# Fitting a minibinder to SigS, edit by edit

A phenylalanine sits on a loop just beyond one of the target's helices, its aromatic ring a short way along the chain from a run of acidic residues. The target is the RNA polymerase sigma factor SigS from Eubacteriales.

Target sequence: MDNILQLYNEIYDEYYKKVFAFFRRDFSYEDSEDLVQQVFMRLWQWLANTYAVKNKKSLIFSIARNVRTDMYRKNMLKFECNELIEELDLCDNSDFTRIAEYKMLISKLSDKERYLLLLSYEGYDSNEIANKLNLNPSTVRTRLQRIRKKIR

The starting minibinder has 75 residues and four helices: MSPFLFILILFLPEEKLKKVLKVINKVEKKAEREGKPGDATETMKKVVKEVLKRDKKLGKEVRKILEDQLDFLAS

In silico complex, binder last:
Amino acid sequence: MDNILQLYNEIYDEYYKKVFAFFRRDFSYEDSEDLVQQVFMRLWQWLANTYAVKNKKSLIFSIARNVRTDMYRKNMLKFECNELIEELDLCDNSDFTRIAEYKMLISKLSDKERYLLLLSYEGYDSNEIANKLNLNPSTVRTRLQRIRKKIR
Amino acid sequence: MSPFLFILILFLPEEKLKKVLKVINKVEKKAEREGKPGDATETMKKVVKEVLKRDKKLGKEVRKILEDQLDFLAS
């Protein structure tokens, strides 16, 4: 019990601001505060069921990513509400050449490679990706290296 | 790059992506002019609603891709 509380406080003190900054990329100040509270609630529940933590950073950001994804899903599921859409009155003069070139490179990837890249972009490490895709971590590292060469 | 845009780059065909990018650019420029840049989820909700208005089939496809990949990430 005392070791769990001490570990919780260590992670809180070290990572609170970093987790808050992680949410502020996509959410308001108020929403980010609520999401940080949810992260530390889940951390406590996780620690209460587990006595060992191998990597503090990996743990807290795994929880933070899950909280962020849940919030994205919740917000997208509310999408079909009858909300008024503000009228867009802009002429479209954008040049998307760089994105089109990037899309050409991405189009050469298989579905599995796209999922690997998605998980890597979202900050999952090789062990987490391996578990999610039923692969070995070494295979994940090798494939990501090859993908990055294809799209460099 | 927003996580929503990255998902669309990965999974939406190029010609359809070009149409959605035009809408994304318009929504982002409007938000910038109004001094309300930022919430990526609200921006993408506006984008999907606008795409649905212009091309219902494309808007449904965009919504499905986003929902499917967010479900995958949450699983």
């Amino acid at each position: 019990m005392d070791n769990i509380l001490q570990l919780y406080n260590e992670i809180y003190d070290e990572y609170y601001k970093k987790v808050f900054a992680f949410f502020r990329r996509d959410f308001s100040y108020e929403d980010s505060e609520d999401l940080v509270q949810q992260v530390f609630m889940r951390l406590w529940q996780w620690l209460a069921n587990t006595y060992a933590v191998k990597n503090k950073k990996s743990l807290i950001f795994s929880i933070a990513r899950n909280v962020r994804t849940d919030m994205y899903r919740k917000n997208m599921l509310k999408f079909e509400c009858n909300e008024l859409i503000e009228e867009l009155d802009l002429c479209d003069n954008s040049d998307f050449t760089r994105i089109a070139e990037y899309k050409m490179l991405i189009s050469k990837l298989s579905d599995k490679e796209r999922y690997l890249l998605l998980l890597s972009y979202e900050g999952y490490d090789s062990n987490e990706i391996a578990n999610k895709l039923n692969l070995n971590p070494s295979t994940v590292r090798t494939r990501l290296q090859r993908i990055r060469k294809k799209i460099r | 790059m927003s996580p929503f845009l990255f998902i669309l780059i990965l999974f939406l065909p190029e010609e359809k992506l070009k149409k959605v990018l035009k809408v994304i650019n318009k929504v982002e420029k409007k938000a910038e002019r109004e001094g309300k840049p930022g919430d990526a989820t609200e921006t993408m909700k506006k984008v999907v609603k606008e795409v649905l208005k212009r091309d219902k089939k494309l808007g449904k496809e965009v919504r499905k891709i986003l929902e499917d990949q967010l479900d995958f990430l949450a699983s």

That phenylalanine is target F79, which meets the binder's third helix. The first helix lies across target Y102 to Y121, the second runs past target L88 and F96, and the fourth reaches from target Y72 to K132. All structures and effects on binding here are computed, not measured, and may be mistaken. Each step edits the running best binder, and only an improvement is carried forward.

## Step 1: A74S

Binder A74, at the end of the fourth helix, rests against target R73. Would A74S make a stronger or a weaker candidate for binding?

Weaker, the prediction says. The variant cannot be placed reliably on the target, so no contacts explain the loss.

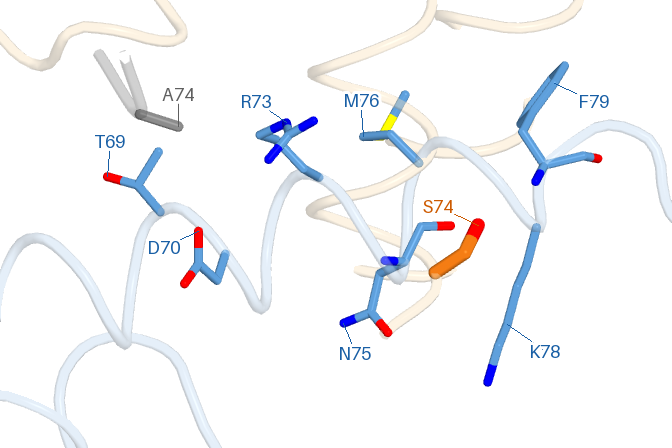
A74S is laid onto the earlier pose near target T69 and R73, with the old side chain gray, the new one orange and target residues blue. Dashes in these pictures mark polar contacts in a single prediction; a bond that most other predictions lack is treated as absent in the text.

## Step 2: K45M

Binder K45, in the third helix, lies against target F79. Does K45M improve binding?

Yes, by a large predicted margin, and it becomes the running best. M45 reaches target N75 and M76 as well as F79, while binder A74 picks up target R65 and N66. A flexible, uncharged side chain probably suits this largely oily patch better than lysine does.

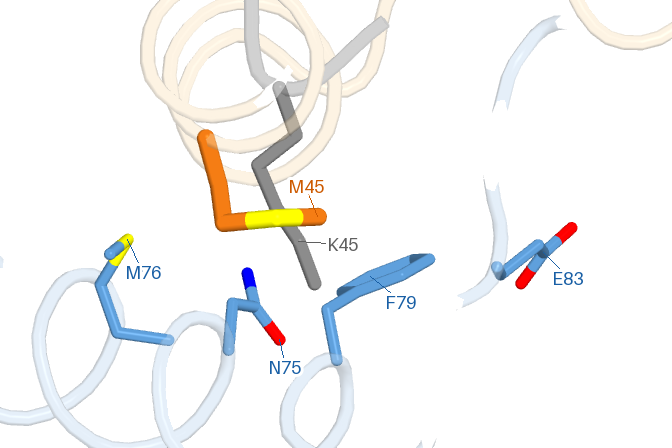
K45M is shown with target N75, M76 and F79.

## Step 3: A74S

Binder A74 now touches target R65 and N66, with a backbone hydrogen bond to the latter. Will A74S let the binder engage more strongly in this setting?

No, it is expected to bind about as strongly. S74 hydrogen-bonds to target T69 and the backbone of R65, perhaps only repaying the lost bond to N66.

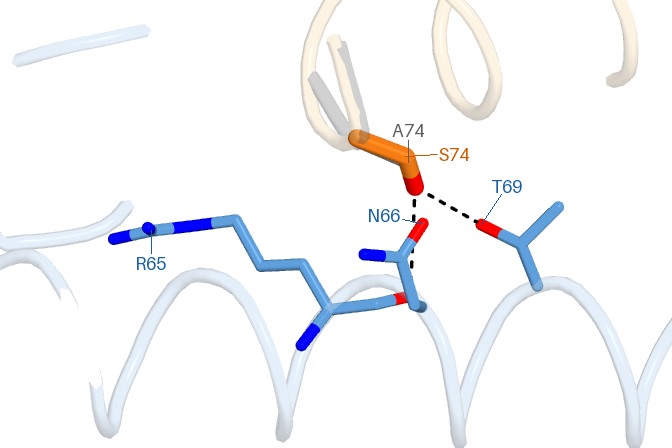
A74S appears beside target R65, N66 and T69.

## Step 4: N25F/K26E/E67Q

In the second helix, binder N25 grazes target F96, and binder K26 grazes target L88 and L90. Binder E67, in the fourth, just reaches target Y72. Does N25F/K26E/E67Q strengthen the hold?

No, modelled binding gets much weaker. F25 meets target C91 and D95, E26 meets target L88, and Q67 has no lasting partner. Binder M45 loses target M76, which may contribute, but no single edit can be blamed.

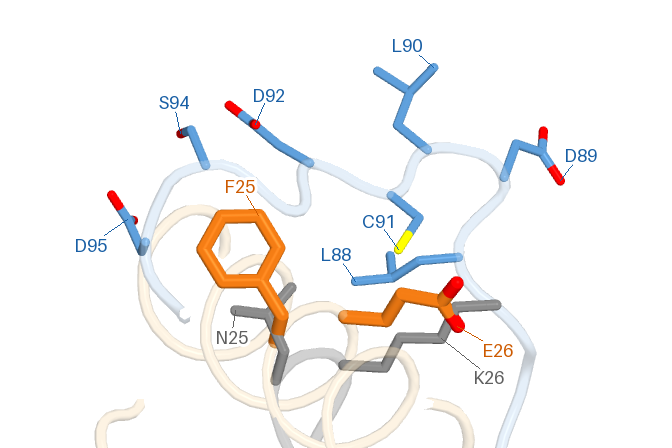
K26E and N25F are drawn with target L88, C91 and D95.

## Step 5: L12M/A74S

Binder L12, in the loop after the first helix, makes a backbone hydrogen bond to target K103, and binder A74 touches target R65 and N66. If built, would L12M/A74S beat the running best?

Probably not; they are predicted to be even. M12 keeps the bond, which plausibly depends little on the side chain, and S74 again bonds to target R65 and T69.

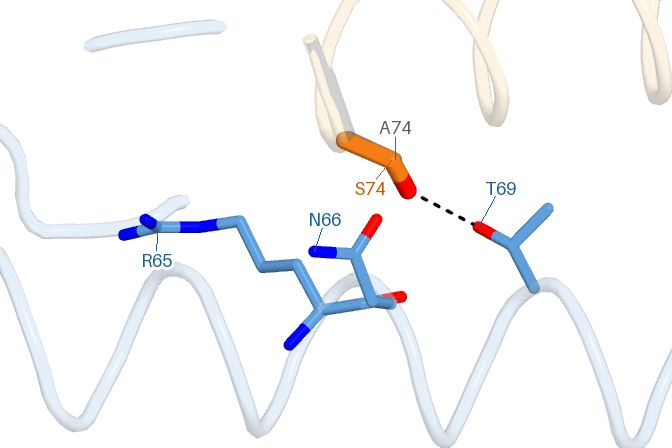
A74S is shown among target R65, N66 and T69.

## Step 6: L21A/T41V/M45K

Binder L21, in the second helix, contacts target F96 and I99. In the third, binder T41 touches target F27 and Y72, and binder M45 covers target N75, M76 and F79. Would L21A/T41V/M45K be a stronger or a weaker candidate?

Far weaker, as computed. A21 loses target I99, V41 adds target N75, and K45 retains only target F79. Undoing step 2 likely explains part of the drop.

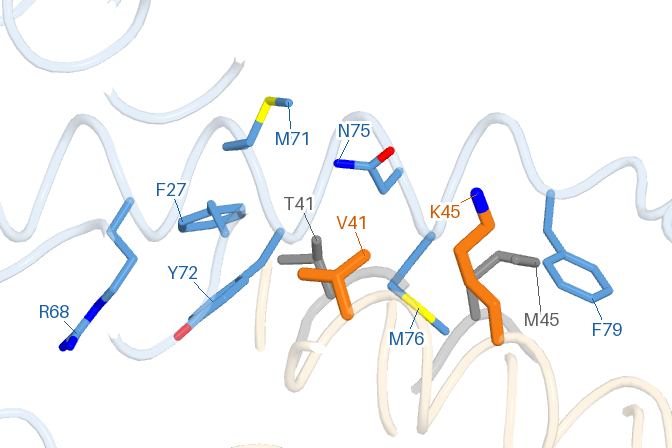
T41V and M45K appear with target F27, Y72, N75 and F79.

## Step 7: L5I/E42D/F72V

Binder L5 and E42 only brush target I99 and N75, respectively. Binder F72, in the fourth helix, nestles against target Y115, L119 and K132. Does L5I/E42D/F72V improve binding?

No, predicted binding is far worse. I5 has no stable contact and D42 changes little. V72 keeps target Y115 and a backbone bond to K132 but loses L119. Valine may be too short to replace the ring, though this edit is not isolated.

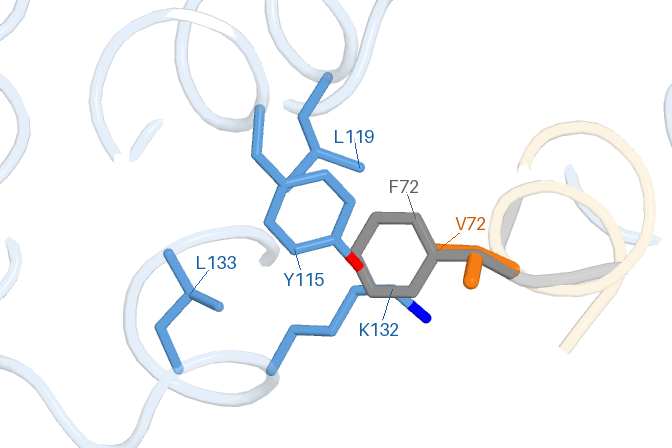
F72V is drawn with target Y115, L119 and K132.

## Step 8: K49D/L73I

Binder K49, in the third helix, lies along target F79 and hydrogen-bonds to its backbone. Binder L73, in the fourth, touches target L118 and E122. Will K49D/L73I let the binder engage more strongly?

No, less strongly, by prediction. I73 keeps its partners and adds target R65, while D49 falls out of steady contact. Aspartate is the likelier cause, being short and unable to donate lysine's hydrogen bond.

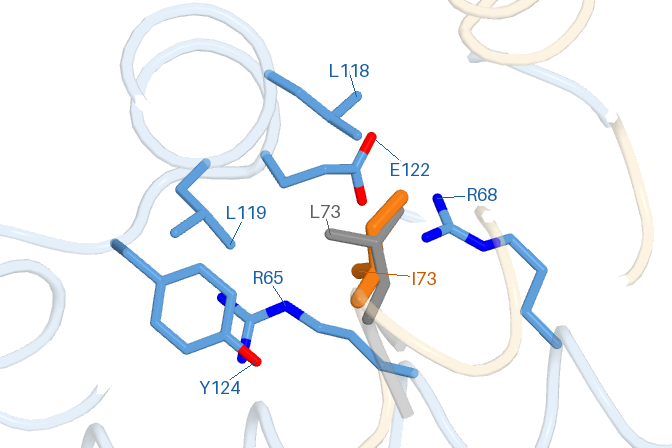
L73I sits among target R65, L118, E122 and Y124.

## Step 9: E67P/L70G

In the fourth helix, binder L70 leans on target Y72, which binder E67 just skims. Does E67P/L70G strengthen the hold?

No, computed binding gets far weaker, and no dependable placement emerges. Both proline and glycine tend to destabilize helices, so this one may lose its shape.

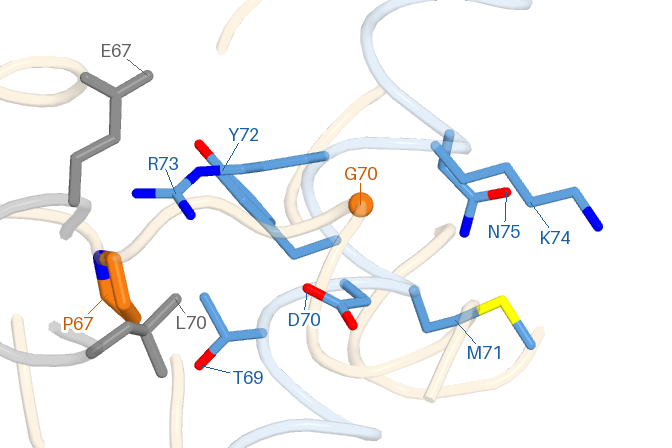
L70G and E67P are laid onto the earlier pose near target T69, Y72 and R73.

## Step 10: L21A

Binder L21 presses against target F96 and I99. Would L21A, built alone, beat the running best?

Probably not; it is predicted to fall short. A21 still touches target F96 but no longer I99. Binder L17 takes up that contact, apparently without replacing the lost hydrophobic bulk.

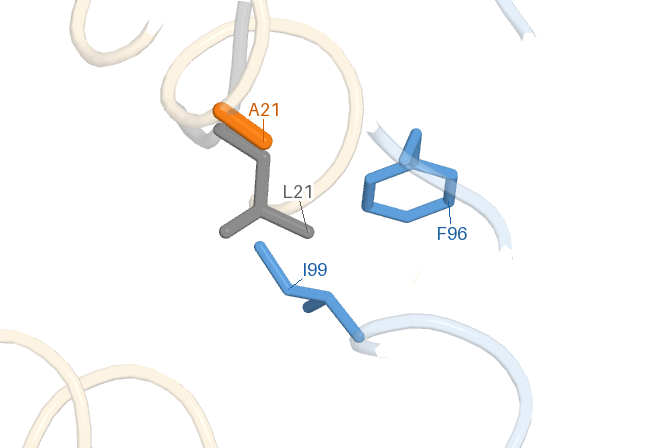
L21A is shown beside target F96 and I99.

## Step 11: P13D/K26R/L73R

Binder P13, in a loop, grazes target K103, and binder K26 grazes target L88 and L90. Binder L73 contacts target L118 and E122, with a backbone bond to Y124. Would P13D/K26R/L73R be a stronger or a weaker candidate?

Much weaker, the modelling suggests, with no trustworthy pose to inspect. Putting a charge beside target L118 could be costly, as could loosening the proline's loop.

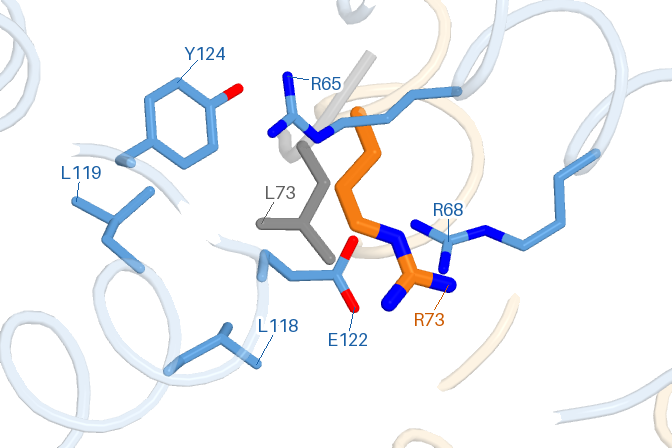
L73R is laid onto the earlier pose near target L118, E122 and Y124.

## Step 12: F6I/A40S/M45K

Binder F6, in the first helix, touches target Y102, L117, L118 and Y121. Binder A40 bonds backbone to backbone with target D26, and binder M45 covers target N75, M76 and F79. Does F6I/A40S/M45K improve binding?

No, it makes predicted binding far worse. I6 keeps only target Y121, K45 keeps only target F79, and S40 hydrogen-bonds to target D26. Thinner packing at both hydrophobic patches probably accounts for the loss.

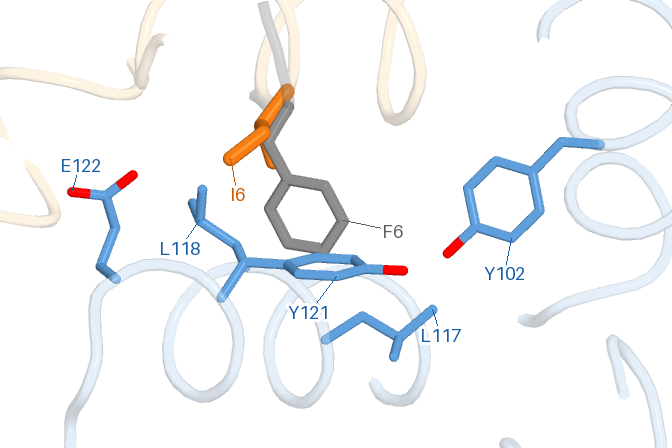
F6I appears with target Y102, L117, L118 and Y121.

## Step 13: F11K

Binder F11 ends the first helix, against target R114, Y115 and L118. Will F11K let the binder engage more strongly?

No, far less strongly in the model. K11 finds no steady partner, and the binder shifts on the target. Lysine lacks the ring's broad surface, and target R114 may repel its charge.

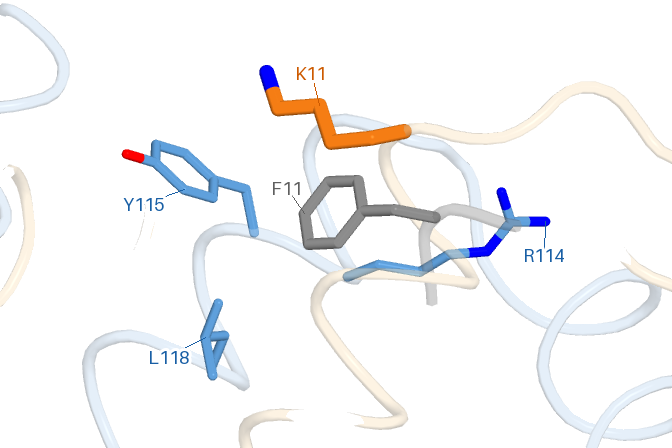
F11K is drawn with target R114, Y115 and L118.

## Step 14: N25F/T41A

Binder N25 lightly touches target F96, and binder T41 rests on target F27 and Y72. Does N25F/T41A strengthen the hold?

Yes, predicted binding strengthens, and both edits join the running best. F25 settles against target C91 and F96. A41 touches target D26 and F27 and bonds backbone to backbone with D26. The ring may bury more surface while alanine allows a closer approach, but their shares cannot be separated.

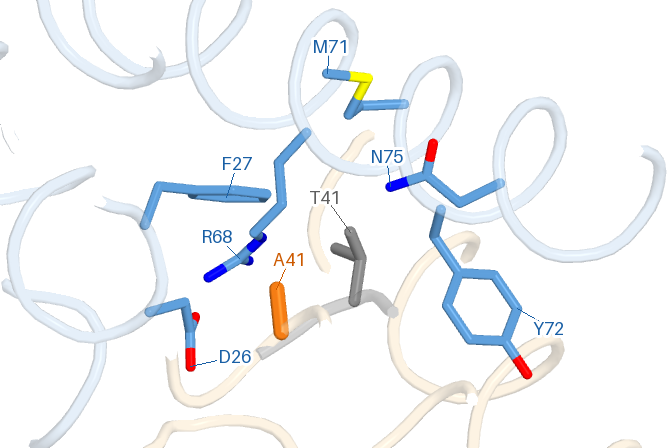
T41A is shown with target D26, F27 and Y72.

## Step 15: L12A/E42V/K49R

Binder L12 has its backbone bond to target K103, and binder E42 now touches target F79. Binder K49 lies along target M76 and F79, bonding to their backbones. If built, would L12A/E42V/K49R beat the running best?

Probably not; it is expected to fall short. A12 keeps its bond, but V42 loses steady contact and R49 moves to target C81. Releasing the patch around target F79 is a plausible cause.

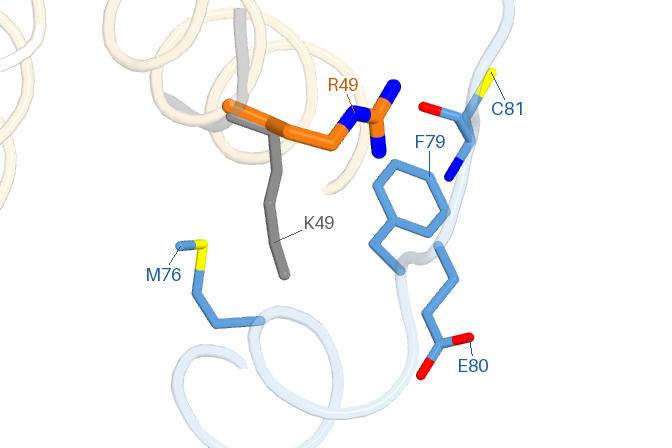
K49R appears beside target M76, F79 and C81.

## Step 16: S75D

Binder S75, at the chain's tip, hydrogen-bonds to target K132 through both backbone and side chain. Would S75D be a stronger or a weaker candidate?

Neither; the prediction is about equal. D75 keeps only the backbone bond and forms no salt bridge. Loose attraction to the lysine may offset the lost bond.

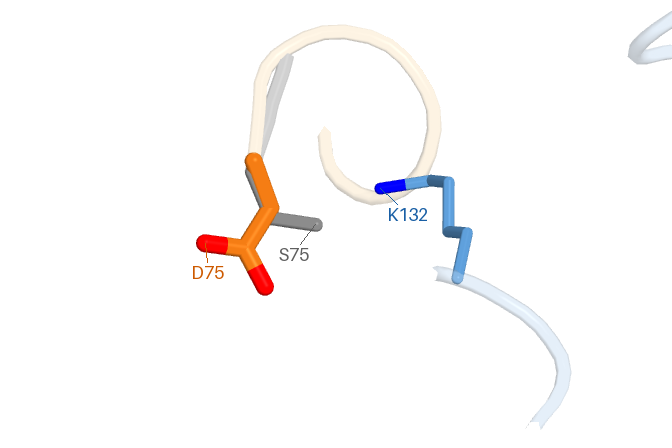
S75D is drawn next to target K132.

## Step 17: P3M/K26E/A74S

Binder P3, in the first helix, touches target R25, D26 and Y121. Binder K26 now forms a salt bridge with target E87, and binder A74 contacts target R65 and N66. Does P3M/K26E/A74S improve binding?

Yes, according to the prediction, and all three edits are kept. M3 reaches target L118 and Y121, with a backbone bond to D26. E26 lies along target E86 to L88 and bonds to the backbone of L88, while S74 bonds to target R65 and T69. Since A74S alone never helps, the other edits seem likelier contributors, though neither is isolated.

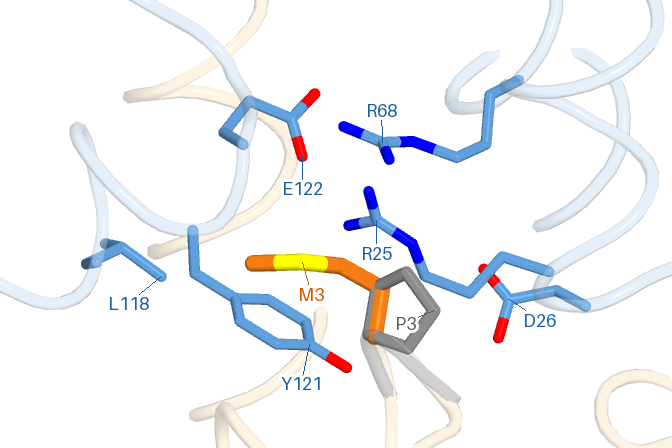
P3M is shown among target D26, L118 and Y121.

## The resulting design

The overall best is P3M/N25F/K26E/T41A/K45M/A74S. It is predicted to bind far better than the start, with a confidently modelled interface.

Its sequence: MSMFLFILILFLPEEKLKKVLKVIFEVEKKAEREGKPGDAAETMMKVVKEVLKRDKKLGKEVRKILEDQLDFLSS

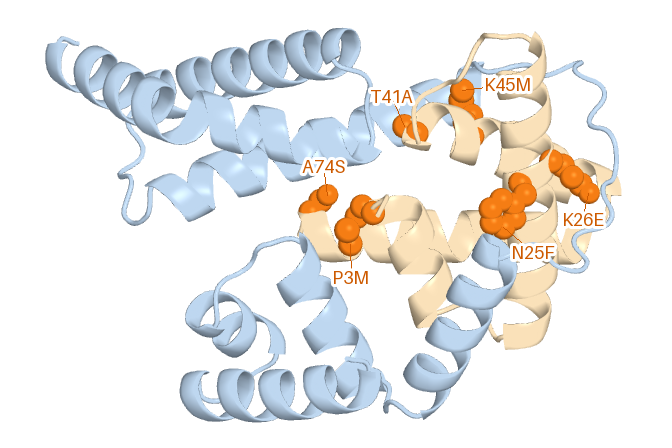
The whole complex shows the target in pale blue and the binder in pale orange, with side chains that differ from the start as orange spheres.

## What SigS wants from a binder

The predictions favor substantial hydrophobic side chains on several separate patches. Single edits give the clearest cases: methionine over lysine at binder position 45, against target M76 and F79; phenylalanine over lysine at 11, against target R114, Y115 and L118; and leucine over alanine at 21, against target F96 and I99.

Combined edits suggest, less firmly, keeping binder F6, F72 and L73 around target L117 to E122, and binder K49 for its bond to the target's backbone. They also favor a small residue at binder position 41 beside target D26 and F27, and methionine at binder position 3. Binder F25 and E26 each appear in both a gain and a large loss, so their value is uncertain.

Binder positions 12 and 75, which make backbone bonds, appear to tolerate methionine and aspartate respectively. Serine at 74 depends on its setting and brings no predicted gain alone.

The predictions argue against shrinking the hydrophobic anchors or giving them a charge, and against proline and glycine within the fourth helix. Both variants that alter binder E67 fare far worse, although each carries other edits, so that glutamate is prudently left in place.